Mutating a minibinder against a bacterial phosphorylmutase

The surface this binder covers is made mostly of loops, with some helix and strand, and it mixes nonpolar side chains with charged groups and exposed backbone. It belongs to a probable carboxyvinyl-carboxyphosphonate phosphorylmutase from bacteria. The binder is a helical miniprotein of 67 residues.

Target sequence: MTFKNLHNQNDPLLICNVWDVASTKIAEKLGFQAIGTSSAAIATLLGYEDGENMSFSELRYLVKRIIANTKLPLTVDLESGYSRKPSEIIAHIKKLVDLGVVGINIEDSIVNKERTLLNTQKFAKTISTIKEKLKNDNIDIFLNVRTDIFLLGQSNPVDETIKRIQYFEKAGADGIFIPCIEKENDIKMITGSSKLPINVMCMPNLPNFDKLKQLGVKRISMGNFLFDYMSNCFEQTLEEVLNSQSFNTIF

Starting binder sequence: MRYFTKRDLRRLLRKLTRRDRMLAKYFFERNGGRLSREVSKNFLNFLEKFITPRDYRKAKRFFRRFR

Modelled complex:
Amino acid sequence: MTFKNLHNQNDPLLICNVWDVASTKIAEKLGFQAIGTSSAAIATLLGYEDGENMSFSELRYLVKRIIANTKLPLTVDLESGYSRKPSEIIAHIKKLVDLGVVGINIEDSIVNKERTLLNTQKFAKTISTIKEKLKNDNIDIFLNVRTDIFLLGQSNPVDETIKRIQYFEKAGADGIFIPCIEKENDIKMITGSSKLPINVMCMPNLPNFDKLKQLGVKRISMGNFLFDYMSNCFEQTLEEVLNSQSFNTIF
Amino acid sequence: MRYFTKRDLRRLLRKLTRRDRMLAKYFFERNGGRLSREVSKNFLNFLEKFITPRDYRKAKRFFRRFR
């Protein structure tokens, strides 16, 4: 029962996104098959803006704490790799593998003043360099390649995503992650265009899980929306404590 | 040069429904916690796709004052 094989089930793999040991223990208690870090949630937790503003060492520390406290397979959101140099990205991946991490997300955009897409062919070459080195070192990790075409509001997003997926598949990606896709027809076209497992995430108009299964989706994740929802609930509860001058609302 | 900041975001969010606040906040935070003029166009494009037309019109009006 490998992490890769979890993507070949009858039902899509539901990844519970986590940000600490406490959220991890809840996911395990509720019977989730796998967990994934949320870089946006962790950045908020540590007081950083999203986009690789925390250090890789800080990310690694949180990952180490999570892994030490669960039996669940963990995939890590490595954002853009915490480096532009493939050799450094590979070193980061190896450090996560040493902790027991079984997958990573790596994305085709970077944040430098703004989030922009990387050149497709250059990023695909980075992916193939990573996969070749890891293969030569007998390291097996699930490489979920995120593309931000939909997030960035690109024109013709289905066609542009399919073009990128073709490059990433040839480069050795193990899965494809497309945040912000929602429409059934868009999802169907994309899952029909690739044999790789397609990962979609929580969005307000995302179809329910049965429909996503019918559309050929193999992995469903949450992004940071559950963290944000929880934070709003905490804020509301604190407002009630302040307004009532009592703790009545939490019992 | 002027950036759309966290302070500007908080002012906009008060005009939006809870659902649409989460989406606006999502895009903003994924772009490093402030938006240049160029990224603000991408922000409006994202909002046009994903939030209600009523809230999108509010966001569009807010951005006219912003430059």
């Amino acid at each position: 029962m490998t992490f890769k094989n979890l993507h070949n089930q009858n039902d899509p793999l539901l990844i519970c996104n986590v940000w600490d040991v406490a959220s991890t223990k809840i996911a395990e208690k509720l019977g989730f098959q796998a967990i994934g870090t949320s870089s946006a949630a962790i950045a908020t937790l540590l007081g950083y803006e999203d986009g690789e503003n925390m250090s890789f060492s800080e990310l690694r520390y949180l990952v180490k704490r999570i892994i030490a406290n669960t039996k669940l397979p963990l995939t890590v959101d490595l954002e853009s790799g915490y480096s532009r140099k493939p050799s450094e990205i590979i070193a980061h991946i190896k450090k996560l593998v040493d902790l027991g991490v079984v997958g990573i997300n790596i994305e085709d955009s970077i944040v430098n003043k703004e989030r922009t897409l990387l050149n497709t062919q250059k990023f695909a070459k980075t992916i193939s360099t990573i996969k070749e080195k890891l293969k030569n070192d007998n390291i097996d990790i699930f490489l979920n390649v995120r593309t931000d075409i939909f997030l960035l509001g690109q024109s013709n997003p289905v066609d542009e995503t399919i073009k990128r997926i073709q490059y990433f598949e040839k480069a050795g990606a193990d899965g494809i992650f497309i945040p912000c896709i929602e429409k059934e027809n868009d999802i169907k076209m994309i899952t029909g265009s690739s044999k790789l497992p397609i990962n979609v995430m929580c969005m307000p108009n995302l179809p329910n899980f049965d429909k996503l299964k019918q559309l050929g989706v193999k992995r469903i994740s949450m992004g940071n929306f559950l963290f944000d929802y929880m934070s709003n609930c905490f804020e509301q509860t604190l407002e009630e404590v302040l307004n009532s001058q009592s703790f009545n609302t939490i019992f | 040069m002027r950036y759309f900041t966290k302070r500007d975001l908080r002012r906009l969010l008060r005009k939006l429904t809870r659902r649409d606040r989460m989406l606006a906040k999502y895009f903003f935070e994924r772009n490093g916690g402030r938006l240049s003029r160029e990224v603000s166009k991408n922000f409006l494009n994202f909002l046009e796709k994903f939030i209600t037309p009523r809230d999108y019109r509010k966001a569009k009006r807010f951005f006219r004052r912003f430059r």

Every structure and binding outcome here is computed, and none comes from a measurement. Each design is compared with the parent sequence, meaning the best binder so far. Residues belong to the binder unless identified as the target's.

1. What change in predicted affinity follows from Lys6Val/Tyr26Thr? Result: Predicted affinity falls sharply. In the parent sequence, Lys6 on helix 1 forms a salt bridge with target Glu49, and Tyr26 on helix 2 nestles against target Leu151, Cys180, Met201 and Phe225. The variant cannot be placed reliably. Threonine is probably too small to cover that patch, though either mutation could be responsible. Neither is kept.

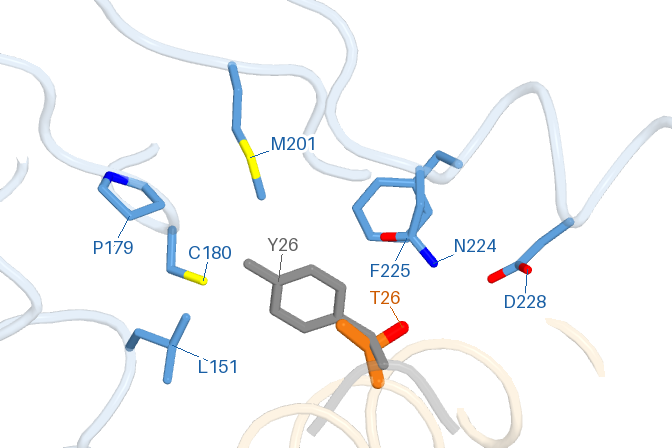
Tyr26Thr near target Leu151, Cys180, Met201 and Phe225, with the old side chain gray, the new one orange and target residues blue. Dashes in these pictures mark polar contacts in a single prediction; a bond that most other predictions lack is treated as absent in the text.

2. How does Tyr26His stack up against the parent sequence on predicted binding? Result: Behind it. Changing this residue alone leaves the binder without a dependable pose. Histidine is smaller and more polar than tyrosine, so it probably fits the nonpolar patch around target Met201 and Phe225 less well. Tyr26 stays.

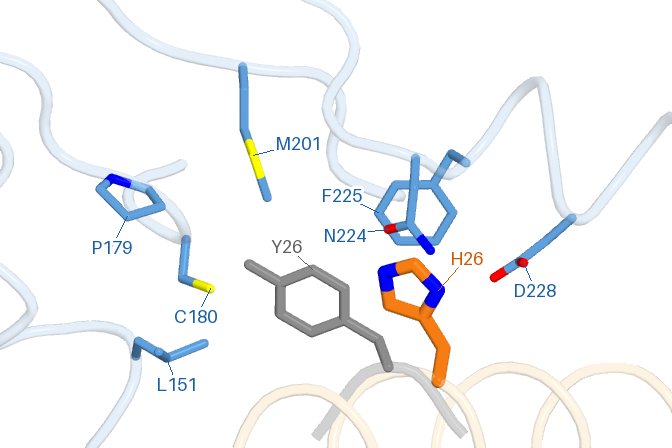
Tyr26His beside target Leu151, Cys180, Met201 and Phe225.

3. Does Arg18Glu/Phe46Met lose affinity for the target? Result: No, predicted affinity is about the same. Position 18 on helix 2 trades packing against target Tyr229 for a hydrogen bond to target Gln236. Position 46 on helix 3 moves from target Cys180 to target Gly153, while Phe27 takes up contact with that cysteine. These exchanges may offset one another, and the parent sequence stands.

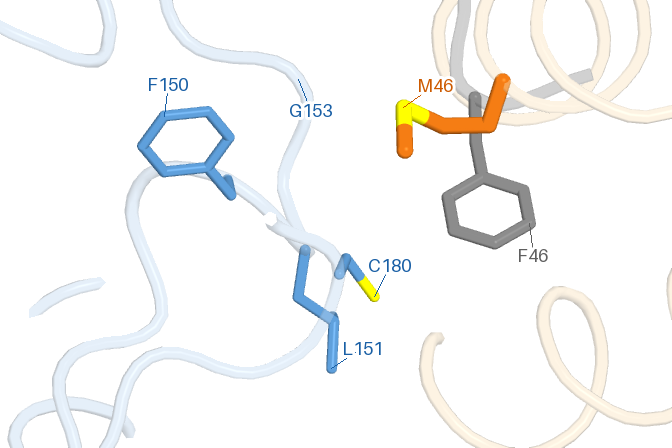
Phe46Met with target Phe150, Leu151, Gly153 and Cys180.

4. Is Met22Tyr/Leu23Phe helpful, harmful or neutral for predicted binding? Result: Neutral. On helix 2, Tyr22 keeps methionine's contact with target Phe225 and exchanges target Tyr229 for packing and a hydrogen bond with target Asp228. Phe23 still meets target Pro204 but loses target Phe225, and Tyr26 slips off target Leu151 and Met201. The added bulk seems to cost as much as it brings, and is not retained.

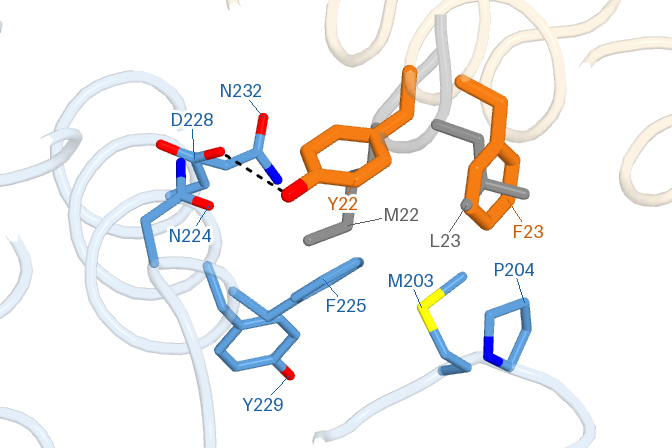
Met22Tyr/Leu23Phe among target Pro204, Phe225, Asp228 and Tyr229.

5. How does predicted binding shift, if at all, with Arg30Asp/Asn42Leu? Result: It shifts far downward. Arg30 on helix 2 forms a salt bridge with target Asp50 and a backbone hydrogen bond with target Arg115, while Asn42 on helix 3 only grazes target Leu152. No trustworthy pose emerges for the variant. A short acidic side chain may sit poorly near target Asp50, but the leucine's effect cannot be separated out. Both are dropped.

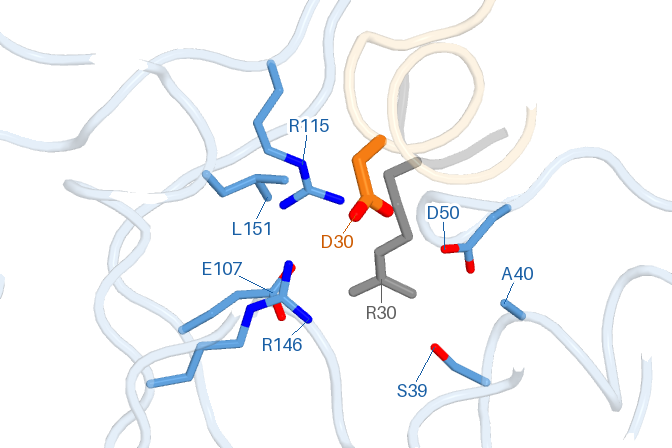
Arg30Asp near target Asp50, Arg115, Arg146 and Leu151.

6. What does Tyr26Asn/Lys49Val do to predicted affinity? Result: Lowers it greatly. The variant's placement is uncertain, and it is set aside. Lys49 on helix 3 only brushes target Gly153, Gln154 and Pro157, so the likelier cause is the loss of the Tyr26 ring from its nonpolar patch, consistent with design 2.

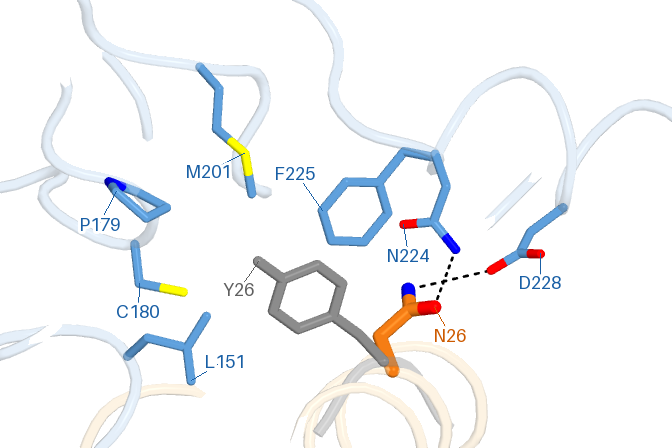
Tyr26Asn with target Leu151, Cys180, Met201 and Phe225.

7. How does predicted affinity change with Lys49Asn/Phe50His? Result: It rises substantially. On helix 3, His50 preserves phenylalanine's packing against target Cys180, Glu182 and Met203 and adds a hydrogen bond to that glutamate. Asn49 stays peripheral, now near target Glu182 and Lys183. Asn42 and Asn45 gain contacts with target Gly153, although Lys6 loses its salt bridge and Met22 and Leu23 lose some packing. A polar ring plausibly suits this acidic edge, but neither mutation is tested alone. This design becomes the parent sequence.

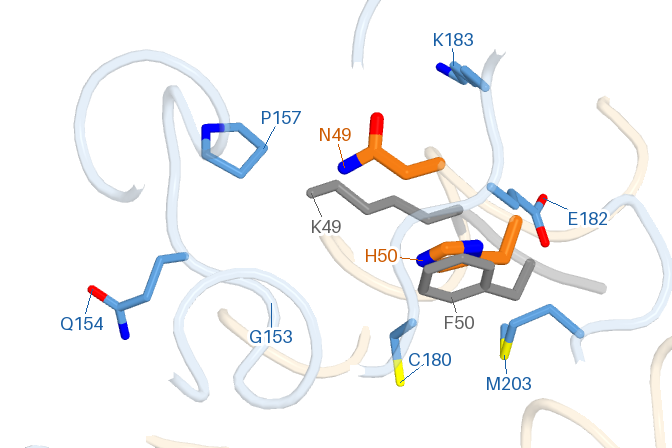
Lys49Asn/Phe50His beside target Cys180, Glu182, Lys183 and Met203.

8. How does Arg30Glu/Asn49Arg compare with the parent sequence on predicted binding? Result: Roughly level. Glu30 gives up the salt bridge to target Asp50 and now faces it with like charge, but pairs with target Arg115 and Arg146 and still leans on target Leu151. Arg49 reaches target Pro157 and Asp186 while approaching the positive target Lys183. With both charges nearby, position 30 apparently accepts a long side chain of either sign. The parent sequence is unchanged.

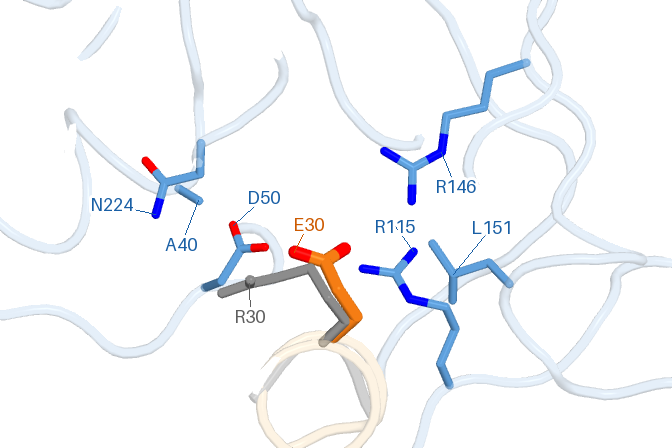
Arg30Glu among target Asp50, Arg115, Arg146 and Leu151.

9. Does Phe27Gly/Asn31Asp lose affinity for the target? Result: Yes, the predicted loss is large. On helix 2, Phe27 rests on target Leu152, and Asn31 lightly touches the target's Lys113 to Arg115 stretch, Leu151 and Leu152. The variant has no reliable pose. Glycine removes the ring and tends to loosen helices, while aspartate adds charge near target Glu114. Either could matter, and neither is kept.

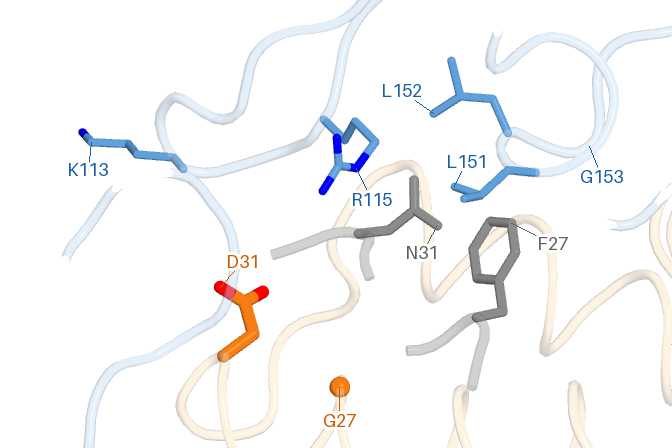
Phe27Gly/Asn31Asp, overlaid on the parent's pose, near target Lys113, Arg115, Leu151 and Leu152.

10. Does Met22Phe/Val39Lys help, hurt or leave predicted binding alone? Result: It is neutral. Phe22 retains contact with target Phe225 and adds target Asp228. On helix 3, Lys39 lies against target Glu114, as valine does, and hydrogen-bonds to the backbone of target Arg115. The contacts do not explain why these additions bring no gain. They are not carried forward.

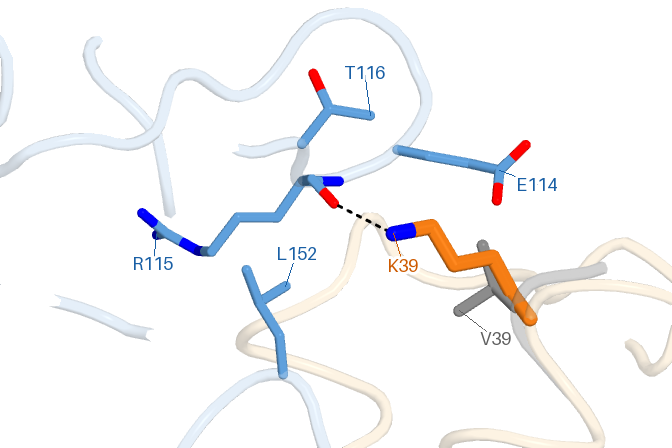
Val39Lys with target Glu114, Arg115, Thr116 and Leu152.

11. Which way, if any, does Lys25Arg shift predicted binding? Result: It doesn't shift appreciably. Neither side chain makes a lasting contact with the target from this helix 2 position, and the swap preserves charge, which probably explains the indifference. Lys25 stays.

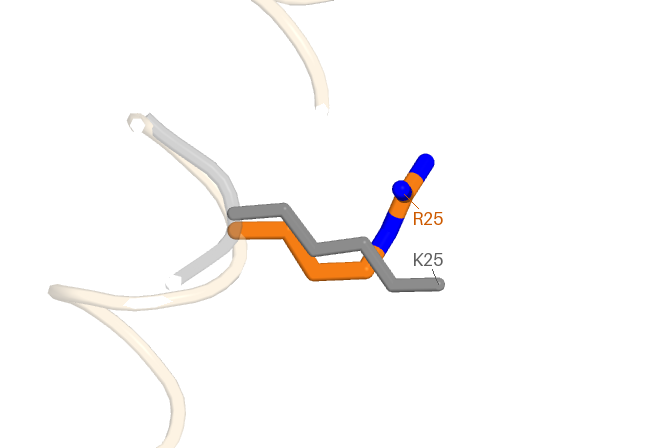
Lys25Arg, with no target residue close enough to be drawn.

12. What does Arg19Trp/Asn31Asp do to predicted affinity? Result: Lowers it steeply. Arg19 on helix 2 lies along target Pro204 and hydrogen-bonds to target Asn205, an arrangement that rigid tryptophan may not reproduce. However, the variant cannot be positioned with confidence, and it shares Asn31Asp with design 9, so the blame is unresolved. Both mutations are discarded.

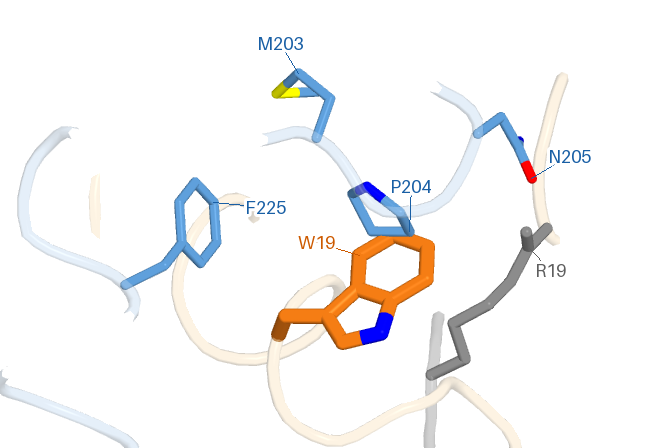
Arg19Trp, overlaid on the parent's pose, beside target Met203, Pro204, Asn205 and Phe225.

13. What change in predicted affinity comes with Met22Tyr/Asn31Asp? Result: It falls a long way. Again there is no dependable pose, and the parent sequence stands. Position 22, next to target Phe225, accepts aromatic rings in designs 4 and 10, so suspicion falls on Asp31. Its charge may be unwelcome near target Glu114 and Leu151, though it is never tested alone.

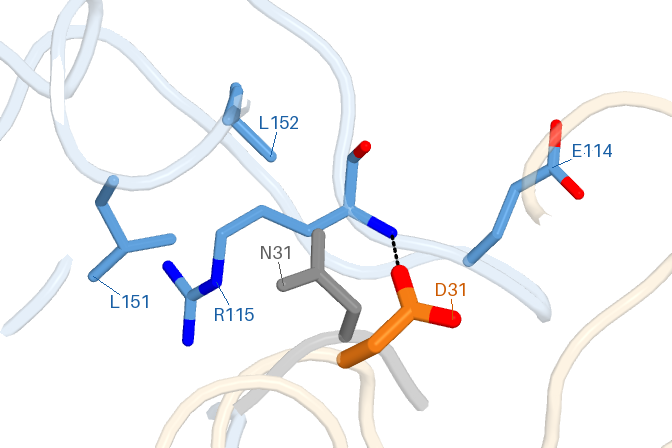
Asn31Asp near target Glu114, Arg115, Leu151 and Leu152.

14. Where does Arg30Thr/Asn31Ser stand against the parent sequence on predicted binding? Result: Behind it. Both new residues make backbone hydrogen bonds with target Arg115, but Thr30 lacks arginine's salt bridge to target Asp50 and its packing against target Leu151. Lys6 regains target Glu49 without making up the difference. Lost reach at position 30 would fit designs 5 and 8, although Ser31 may contribute. Neither is adopted.

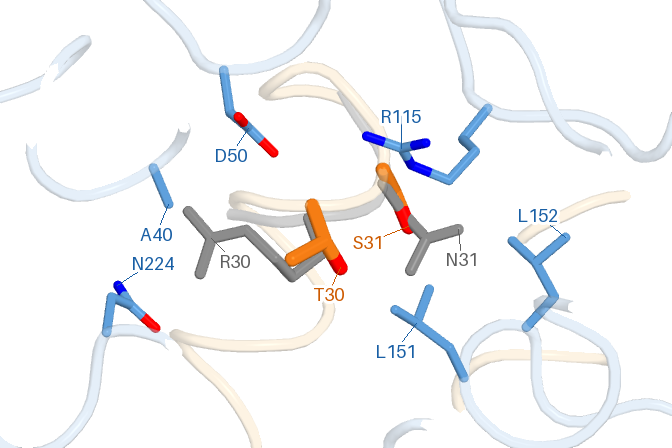
Arg30Thr/Asn31Ser with target Asp50, Arg115, Leu151 and Leu152.

15. Does Val39Arg/Asn42Ser lose affinity for the target? Result: No, predicted affinity is preserved. Arg39 keeps the contact with target Glu114 and adds a hydrogen bond to the backbone of target Arg115. The smaller Ser42 only skims target Gly153, where asparagine packs, and Met22 loses target Phe225. Gains and losses appear to balance, and the parent sequence remains.

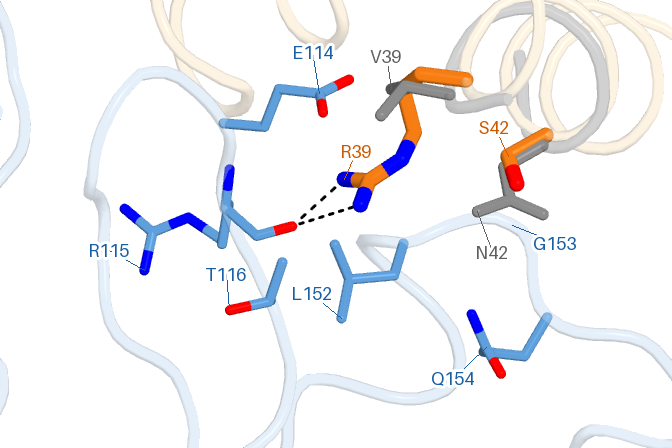
Val39Arg/Asn42Ser beside target Glu114, Arg115, Leu152 and Gly153.

16. How does Leu23Ile rate for predicted binding: helpful, harmful or neutral? Result: Helpful. In the parent sequence Leu23 packs only against target Pro204, whereas Ile23 also meets target Phe225. Elsewhere, Phe46 gains target Gly153 and Asn45 loses a hydrogen bond to the backbone of target Gln154. The two side chains are isomers, so the benefit probably comes from shape. Ile23 joins the parent sequence.

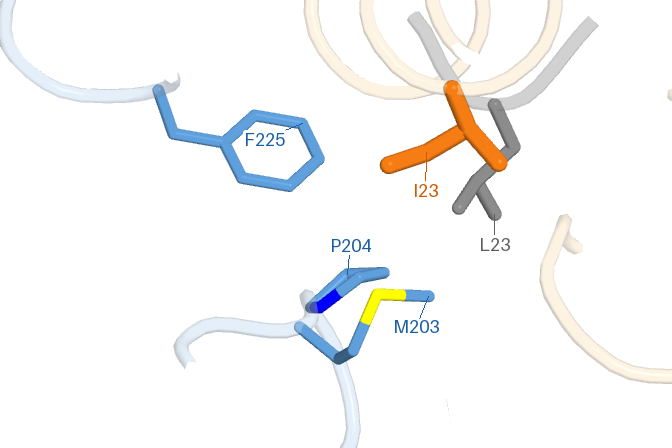
Leu23Ile with target Met203, Pro204 and Phe225.

17. How does predicted binding shift, if at all, with Arg18Tyr? Result: It hardly moves. Arg18 lies against target Tyr229, while Tyr18 instead packs and hydrogen-bonds with target Asn232. As in design 3, this position seems able to change partners at little cost. Arg18 is retained.

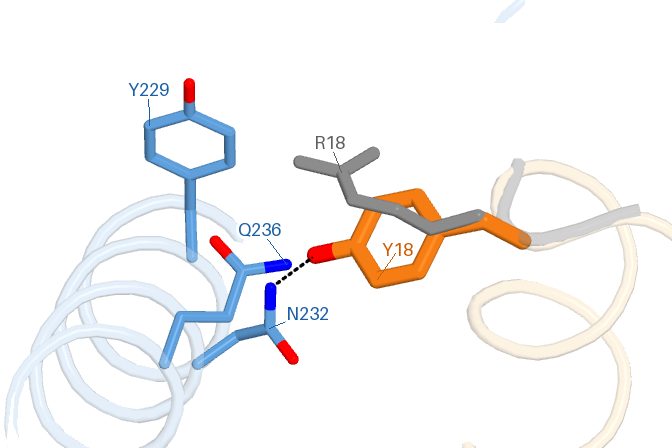
Arg18Tyr near target Tyr229, Asn232 and Gln236.

18. What does Ile23Gln/Val39Leu do to predicted affinity? Result: Raises it. Gln23 keeps target Pro204, gives up target Phe225 and hydrogen-bonds to target Glu182, while His50 loses its own bond to that glutamate and its packing with target Met203. Leu39, like valine, rests on target Glu114. Arg19 gains a hydrogen bond to the backbone of target Pro204, and Asn31 engages target Arg115. Glutamine may suit this boundary between nonpolar and acidic surface, but the credit cannot be divided. Both mutations are kept.

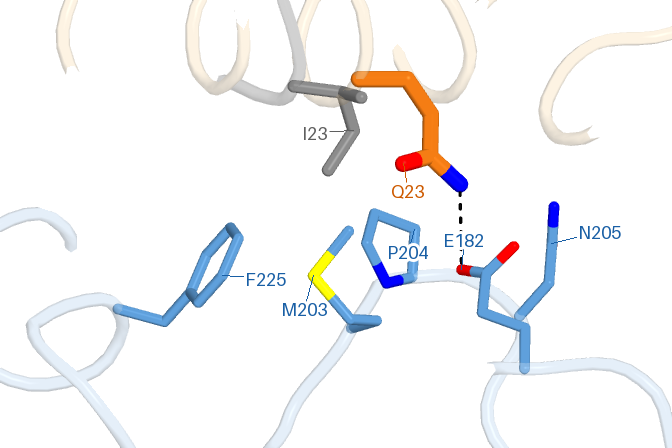
Ile23Gln among target Glu182, Met203, Pro204, Asn205 and Phe225.

The best design overall is design 18, which differs from the start by Leu23Gln/Val39Leu/Lys49Asn/Phe50His. It is predicted to bind far better than the start, and its interface is modelled with confidence.

Final binder sequence: MRYFTKRDLRRLLRKLTRRDRMQAKYFFERNGGRLSRELSKNFLNFLENHITPRDYRKAKRFFRRFR

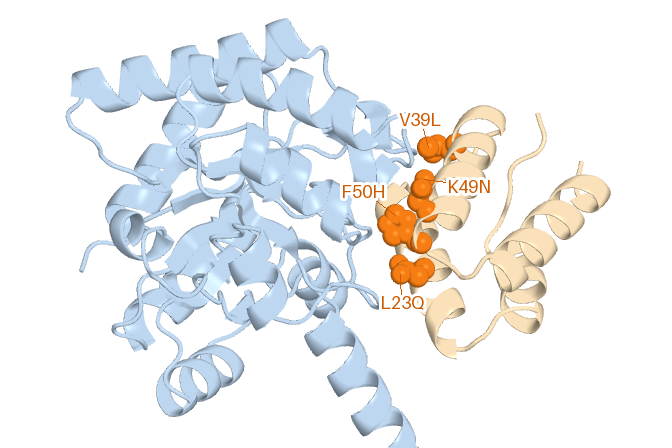
The whole final complex, with the target pale blue, the binder pale orange and the side chains that differ from the start as orange spheres.

The predictions favor an interface carried by helices 2 and 3. At its center they favor a large aromatic residue, Tyr26, against target Leu151, Cys180, Met201 and Phe225, flanked by nonpolar Met22 and Phe27. Position 30 appears to need a long charged side chain that reaches target Leu151 and a salt-bridge partner. Around target Glu182 and Pro204, the favored designs combine packing with hydrogen bonding through Arg19, Gln23 and His50, and isoleucine also outperforms leucine at 23. Asparagines at 31, 42 and 45 bond to the target's backbone from Leu151 to Gly153. Leu39 and Asn49 accompany predicted gains, though their separate worth is unknown.

The predictions argue against smaller polar residues at 26 and, on the evidence of paired mutations, against short side chains at 30 and aspartate at 31. Glycine at 27 and tryptophan at 19 remain suspect, with the caveat that each appears only alongside Asp31. Positions 18, 22, 25 and 39 look the most tolerant, and extra contacts there do not reliably raise predicted affinity.